Side-chain swaps in a minibinder against an alphaproteobacterial sulfotransferase

A helical tryptophan marks this site on a sulfotransferase family protein from Alphaproteobacteria. The site also includes several arginines and lysines and a proline-rich loop. All structures and effects described here come from computation, not experiment.

Target: MACIIITGAARGGTSLVAGICDAVGIPMGKGGPRFENPYLQWAVLADRWDVVAELVKIIDAQEPLWGWKLPALHKNLHRVSGLLINPRYVFVLKDPVTVARRRADPGDAPHFARMIKRSALTQQAMADFALQTQSPTLFVSYDETMRNMEAGISTIARYCDLDQVDAKLIATKLLNSHRDYINGVKYPRLLSTLDKRLSRICNDAGVFAPLPKSDV

Starting binder: MKDKDGKTLQEQLYDVLMEFAALNGYPVDSDITTEFFETEDEDFTPEERKLRKKGMKLFHKIYPGAK

Computed backbone of the complex, before any changes:
Amino acid sequence: MACIIITGAARGGTSLVAGICDAVGIPMGKGGPRFENPYLQWAVLADRWDVVAELVKIIDAQEPLWGWKLPALHKNLHRVSGLLINPRYVFVLKDPVTVARRRADPGDAPHFARMIKRSALTQQAMADFALQTQSPTLFVSYDETMRNMEAGISTIARYCDLDQVDAKLIATKLLNSHRDYINGVKYPRLLSTLDKRLSRICNDAGVFAPLPKSDV
Amino acid sequence: MKDKDGKTLQEQLYDVLMEFAALNGYPVDSDITTEFFETEDEDFTPEERKLRKKGMKLFHKIYPGAK
């Protein structure tokens, strides 16, 4: 049993890497193409690490390989590392100027510089953790992956010990953002049963995931 | 606990996240949710700060011990 942990700055490219993991066959959680586990996300946000531990234990027991994408984990890596039997980390990096521009006007130099600094602190925290952990770590450039999607997919697949991957086909589907490729991947029924168990644990603990009204 | 439209606190919080996501041209996902909670007030626009204030009030009613 292994968990692929995908984290990085918010809007820092983690969804691309999570999408690659999903496309190569790694269970990324309930909710289809969003590549998220809302139960884990909201337990973390609620600061309920007793609930996080219970959720992780159940998923680890049922899935030989699974993924957990959550940008907020970059601030909680120490806590996460103690909960997993076989964590494997993927730290996603994106051009800090591109990230900063999404929130700060380049003409507002102090604000822009603060956003650059926050990106650097996030990268430092992930690098510091990588220097201290005995678990495998992989640093992935969002920008390099977008320039050569096939190579990025192959690197991630190899890191996850998956060698039967058609990186060219997957790259074409992901670059086109075509839901037909993602909807063509069958999710195991075990994931549906797992969703009910996770939901019950959260509800019993008073940790509620806000739900969309309907996303049929 | 529900508001006058029959929405629970959790549903009201999700509506705030939907509005924040729309302002940012982004879907509601773990990235936008993380950004909503982790961005410092000084780094928000006035519109975003108003939503953040409303959302954090709802959030702390749901989870009074959380940050």
């Amino acid at each position: 049993m292994a968990c692929i942990i995908i984290t990085g700055a918010a809007r820092g490219g983690t969804s691309l890497v999570a999408g690659i993991c999903d496309a190569v066959g790694i269970p990324m959680g309930k909710g289809g193409p969003r590549f998220e586990n809302p139960y884990l996300q909201w337990a973390v946000l609620a600061d309920r690490w007793d609930v996080v531990a219970e959720l992780v234990k159940i998923i680890d027991a049922q899935e030989p390989l699974w993924g957990w994408k959550l940008p907020a984990l970059h601030k909680n890596l120490h806590r996460v590392s103690g909960l997993l039997i076989n964590p494997r980390y993927v730290f996603v990096l994106k051009d800090p100027v591109t990230v900063a521009r999404r929130r700060a006007d380049p003409g507002d130099a102090p604000h822009f510089a603060r956003m650059i600094k926050r990106s650097a602190l996030t990268q430092q925290a992930m690098a510091d953790f990588a220097l201290q952990t005995q678990s495998p770590t992989l640093f992935v450039s969002y920008d390099e992956t977008m320039r050569n999607m096939e190579a990025g997919i192959s690197t991630i697949a190899r890191y996850c010990d998956l060698d039967q991957v058609d990186a060219k086909l997957i790259a074409t589907k992901l670059l086109n953002s075509h839901r037909d490729y993602i909807n063509g991947v069958k999710y195991p029924r075990l994931l549906s049963t797992l969703d009910k168990r996770l939901s019950r644990i959260c509800n019993d603990a008073g940790v509620f995931a806000p739900l969309p009204k309907s996303d049929v | 606990m529900k508001d006058k439209d029959g929405k629970t606190l959790q549903e009201q919080l999700y509506d705030v996240l939907m509005e924040f996501a729309a302002l940012n041209g982004y879907p509601v996902d773990s990235d936008i949710t993380t950004e909503f909670f982790e961005t410092e007030d000084e780094d928000f626009t006035p519109e975003e700060r108003k939503l953040r204030k409303k959302g954090m009030k709802l959030f702390h009613k749901i989870y009074p011990g959380a940050k």

The binder has 67 residues and three helices. Each mutant is compared with the baseline, the best design up to that point, and every swap is in the binder.

With Phe20→Leu + Pro27→Met, computed binding goes down sharply. Phe20 in helix 1 only grazes target Arg103, and loop residue Pro27 only grazes target Arg34. The mutant cannot be placed reliably on the target, a result these faint contacts do not explain.

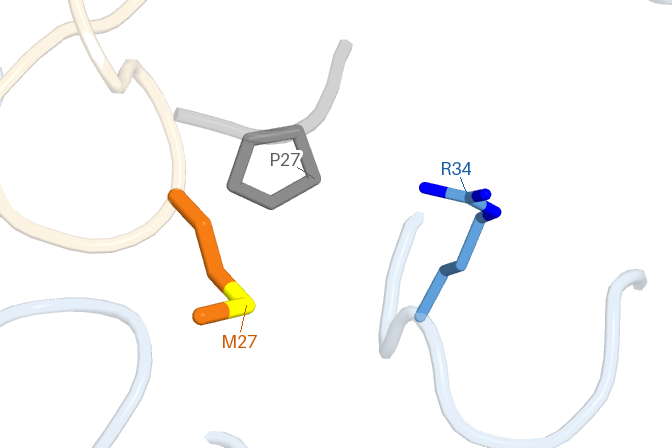
Pro27→Met near target Arg34, overlaid on the baseline pose, with the old side chain gray, the new one orange and target residues blue. Here and below, any dashes link polar atoms that lie close in one sampled model; the text goes by what most predictions agree on, which may be fewer bonds.

Thr33→Asp + Ala66→Phe is predicted to bind far worse. In the baseline, Thr33 in helix 2 rests against target Trp42, and Ala66 near the C-terminus meets target Ala46. The mutant has no dependable pose, so a misplaced charge or excess bulk is only a possible cause.

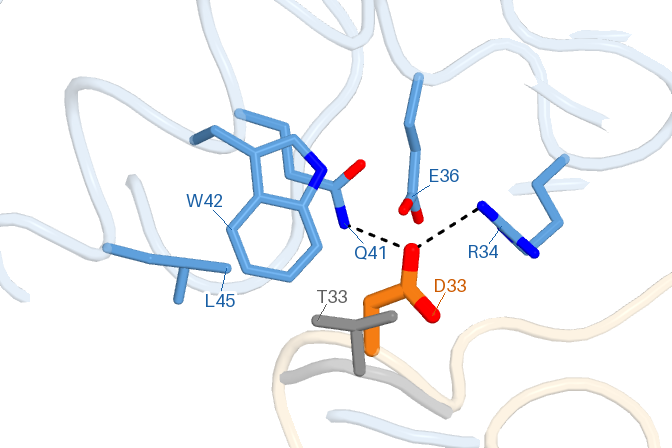
Thr33→Asp with target Glu36, Gln41, Trp42 and Leu45.

Glu35→Lys + Tyr63→Phe is predicted to bind worse. Glu35 in helix 2 forms salt bridges with target Arg11 and Arg103, whereas lysine, sharing their charge, finds no lasting partner. Phe63 keeps the loop's contact with target Ala46 and Val207 but cannot hydrogen-bond to the backbone of target Phe208 as tyrosine does.

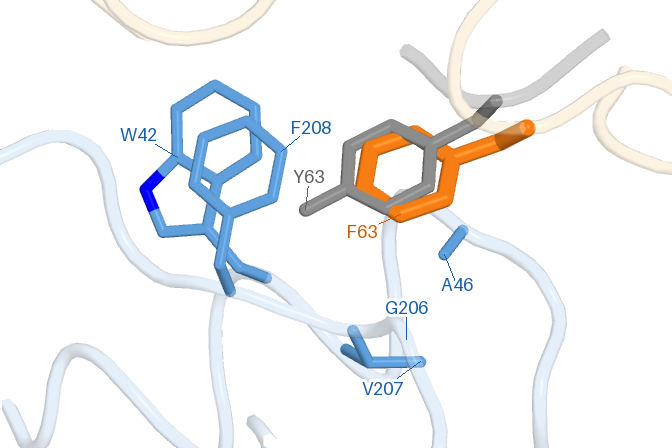
Tyr63→Phe with target Ala46, Val207 and Phe208.

Computed binding goes down with Phe20→Tyr + Glu42→Phe. Either ring at position 20 just brushes target Arg103. Binder Phe42, in a loop, still lies against target Arg114 but gives up the glutamate's salt bridges to it and to target Arg118, a plausible source of the loss.

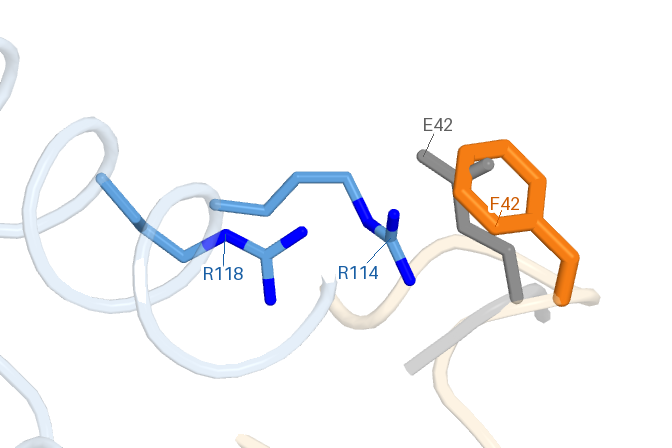
Glu42→Phe with target Arg114 and Arg118.

Thr33→Ile + Tyr63→Phe is predicted to bind better and becomes the baseline. Isoleucine keeps threonine's branched shape while offering target Trp42 a wholly nonpolar surface. Phe63 stays against target Ala46 and Val207 without the hydrogen bond. Neither swap can take sole credit, but the result suggests that Lys35 was the liability in the earlier Phe63 mutant.

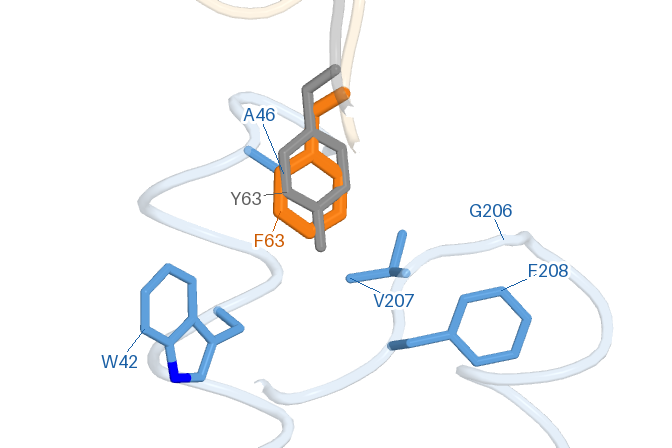
Tyr63→Phe with target Trp42, Ala46, Val207 and Phe208.

For Leu17→Met, computed binding goes down steeply. Both side chains reach target Trp42 from helix 1, yet binder Ser30 loses a backbone hydrogen bond to target Glu36, and binder Asp31 its salt bridge to target Lys69. The more flexible methionine may seat the binder differently.

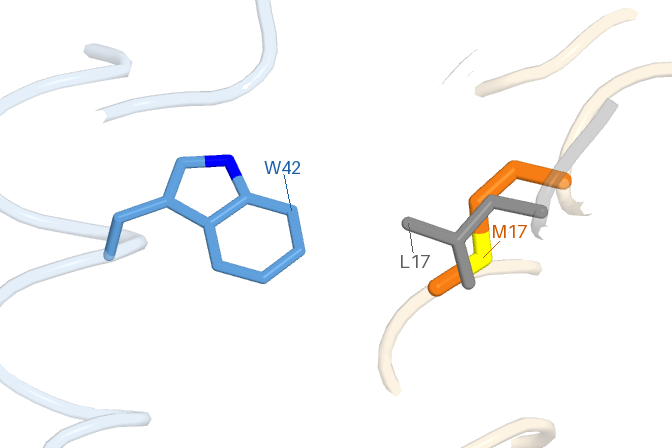
Leu17→Met beside target Trp42.

Ile32→Ser + Ala66→Ser is predicted to bind worse. Position 32 in helix 2 makes only glancing contact with target Arg11 either way, while the more polar Ser66 loses most of alanine's contact with target Ala46. Serine also favors helices less than isoleucine does, so either swap could contribute.

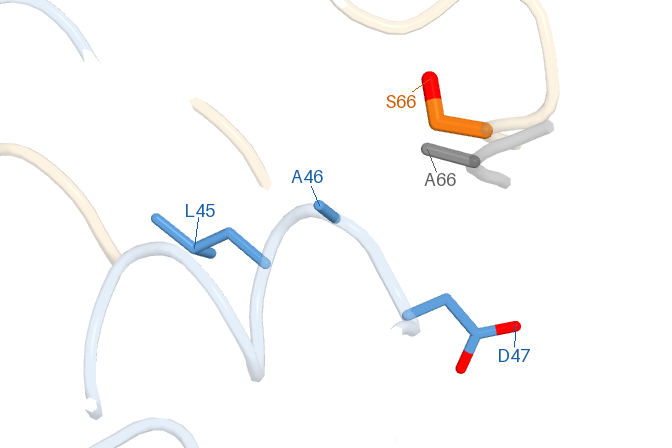
Ala66→Ser with target Leu45, Ala46 and Asp47.

Asp31→Pro + Glu35→Arg brings a large drop in computed binding. Asp31 in helix 2 hydrogen-bonds to target Ser15 and the backbone of target Arg11, and pairs with target Lys69. Proline does none of this, touching target Arg34 instead. Arg35 puts positive charge beside the target arginines that glutamate engaged, probably repelling them.

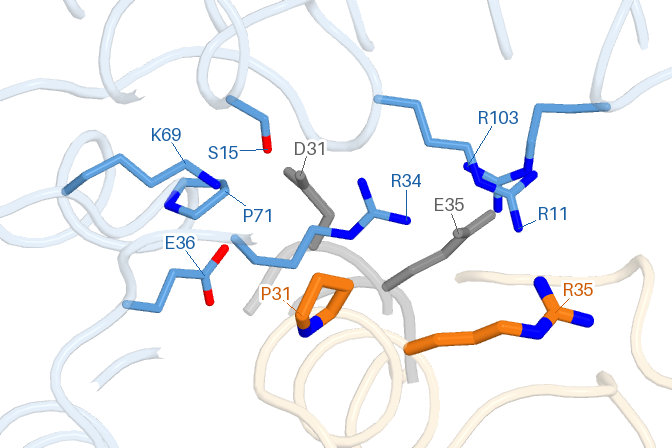
Asp31→Pro + Glu35→Arg with target Arg11, Ser15, Lys69 and Arg103.

With Pro27→Glu, computed binding goes up, and the swap joins the baseline. Neither loop residue holds a steady target contact in this comparison, leaving the gain unexplained. Later models show Glu27 in a salt bridge with target Lys186, so charge attraction may help.

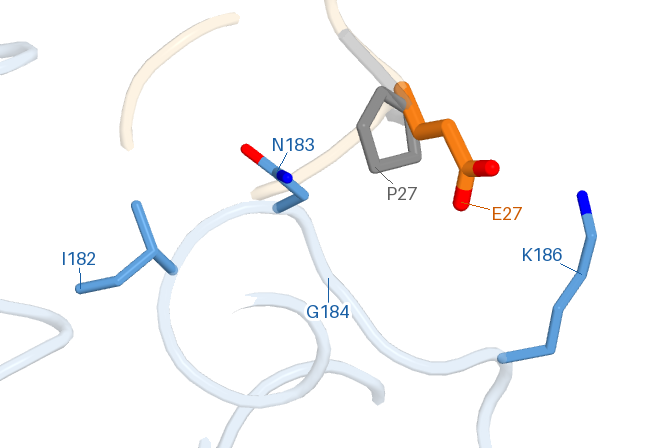
Pro27→Glu with target Asn183, Gly184 and Lys186.

Ile33→Met is predicted to bind much worse. Both residues touch target Gln41 and Trp42, but binder Leu13 parts from target Pro210, and binder Asn24 loses its hydrogen bond to target Arg103. Hydrophobicity alone seems insufficient here, and a compact, branched shape may matter.

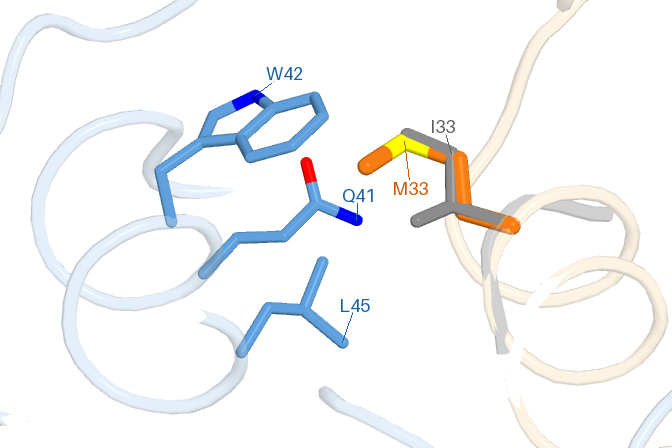
Ile33→Met with target Gln41, Trp42 and Leu45.

Met18→Gln + Ile62→Leu is predicted to bind better, and both swaps are kept. Position 18 in helix 1 has no persistent target contact before or after. In helix 3, Leu62 settles against target Phe208, which isoleucine only skims, and binder Phe63 now reaches target Trp42. Closer nonpolar packing is a likely reason, though Gln18 may contribute indirectly.

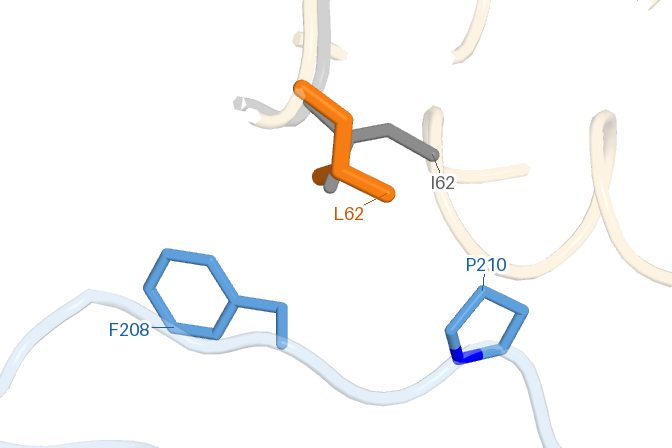
Ile62→Leu with target Phe208 and Pro210.

Computed binding goes down greatly with Glu38→Pro. Glu38 in helix 2 lies along target Lys75 and makes a backbone hydrogen bond with target Arg118. Proline loses that bond and most of the lysine contact. Binder Asp43 also leaves target His111, suggesting that the rigid ring disturbs the following loop.

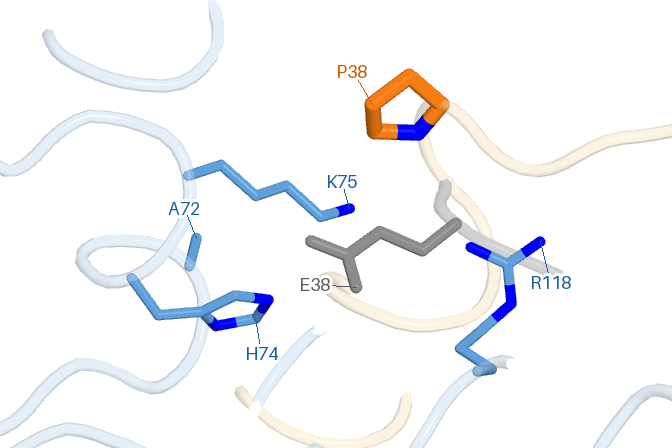
Glu38→Pro with target His74, Lys75 and Arg118.

Glu11→Lys + Tyr14→Asp, both in helix 1, is predicted to bind far worse. Tyr14 spreads across target Pro210, Leu211 and Pro212, whereas the small, charged aspartate reaches only Pro210. Binder Lys11 loses the glutamate's faint contact with target Lys213. The missing aromatic cover is the more evident change, although the swaps are not tested separately.

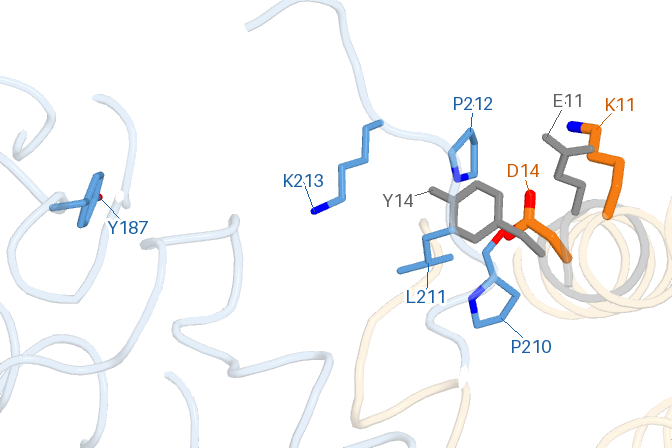
Glu11→Lys + Tyr14→Asp with target Pro210, Leu211, Pro212 and Lys213.

Under Glu35→Tyr + Thr39→Gln, computed binding goes down by a wide margin. Tyr35 rests against target Ala10, Arg11 and Arg103 but cannot form salt bridges. In the adjoining loop, Gln39 hydrogen-bonds to target Arg118, which threonine hardly reaches. These new contacts apparently do not make up for the lost negative charge.

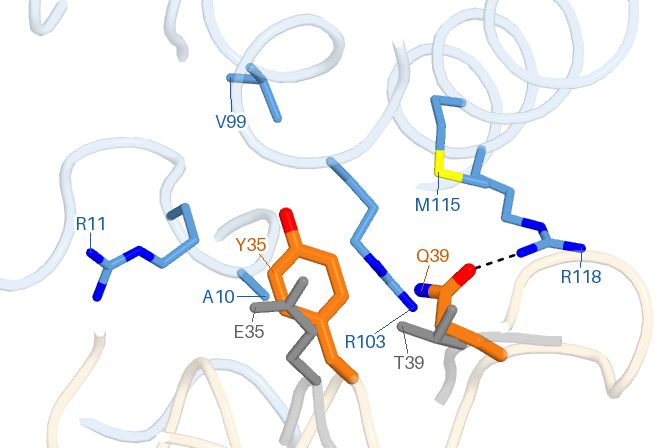
Glu35→Tyr + Thr39→Gln with target Ala10, Arg11, Arg103 and Arg118.

Leu13→Ile + Thr34→Ile is predicted to bind worse. In helix 1, Ile13 keeps leucine's contact with target Pro210 but loses target Trp42, as does binder Phe63. In helix 2, Ile34 stays by target Ala10 while trading target Pro71 for Ala72. Thinner packing around the tryptophan may account for the decline.

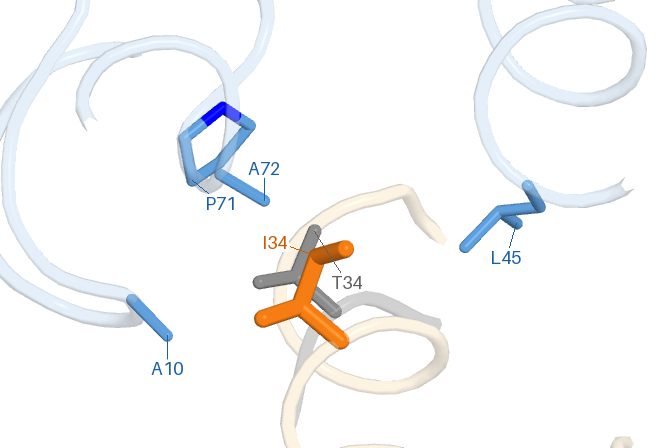
Thr34→Ile with target Ala10, Pro71 and Ala72.

The best design carries Met18→Gln + Pro27→Glu + Thr33→Ile + Ile62→Leu + Tyr63→Phe. It is predicted to bind far better than the starting binder, with a confidently modelled interface.

Final binder: MKDKDGKTLQEQLYDVLQEFAALNGYEVDSDIITEFFETEDEDFTPEERKLRKKGMKLFHKLFPGAK

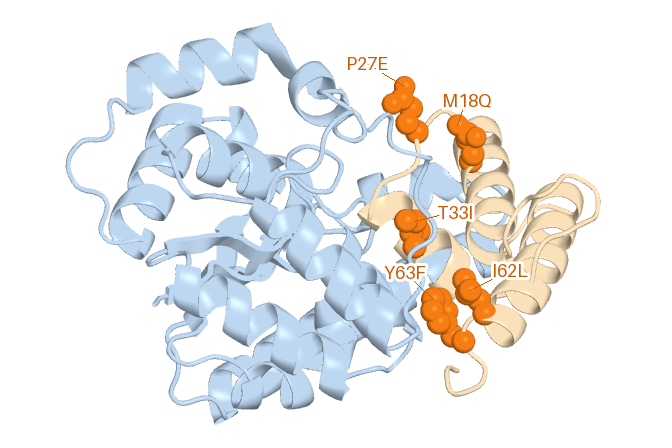
The final complex, with the target pale blue, the binder pale orange and side chains that differ from the start as orange spheres.

The predictions favor a closely fitted nonpolar cluster around target Trp42, formed by binder Leu13, Leu17, Ile33, Phe37, Phe59 and Phe63. Methionine at 17 or 33 is best avoided, even though it keeps the contact. Beside this cluster, the favored design has Tyr14 over the target's proline-rich loop, Leu62 against target Phe208 and a small Ala66 against target Ala46.

Elsewhere, the predictions favor acidic binder residues facing basic target ones: Asp31 at Lys69, Glu35 at Arg11 and Arg103, Glu42 and Asp43 at Arg114, and perhaps Glu27 at Lys186. They disfavor proline at binder position 38 and every mutant that removes the charge at 31, 35 or 42, although each of those charge losses comes with a second swap.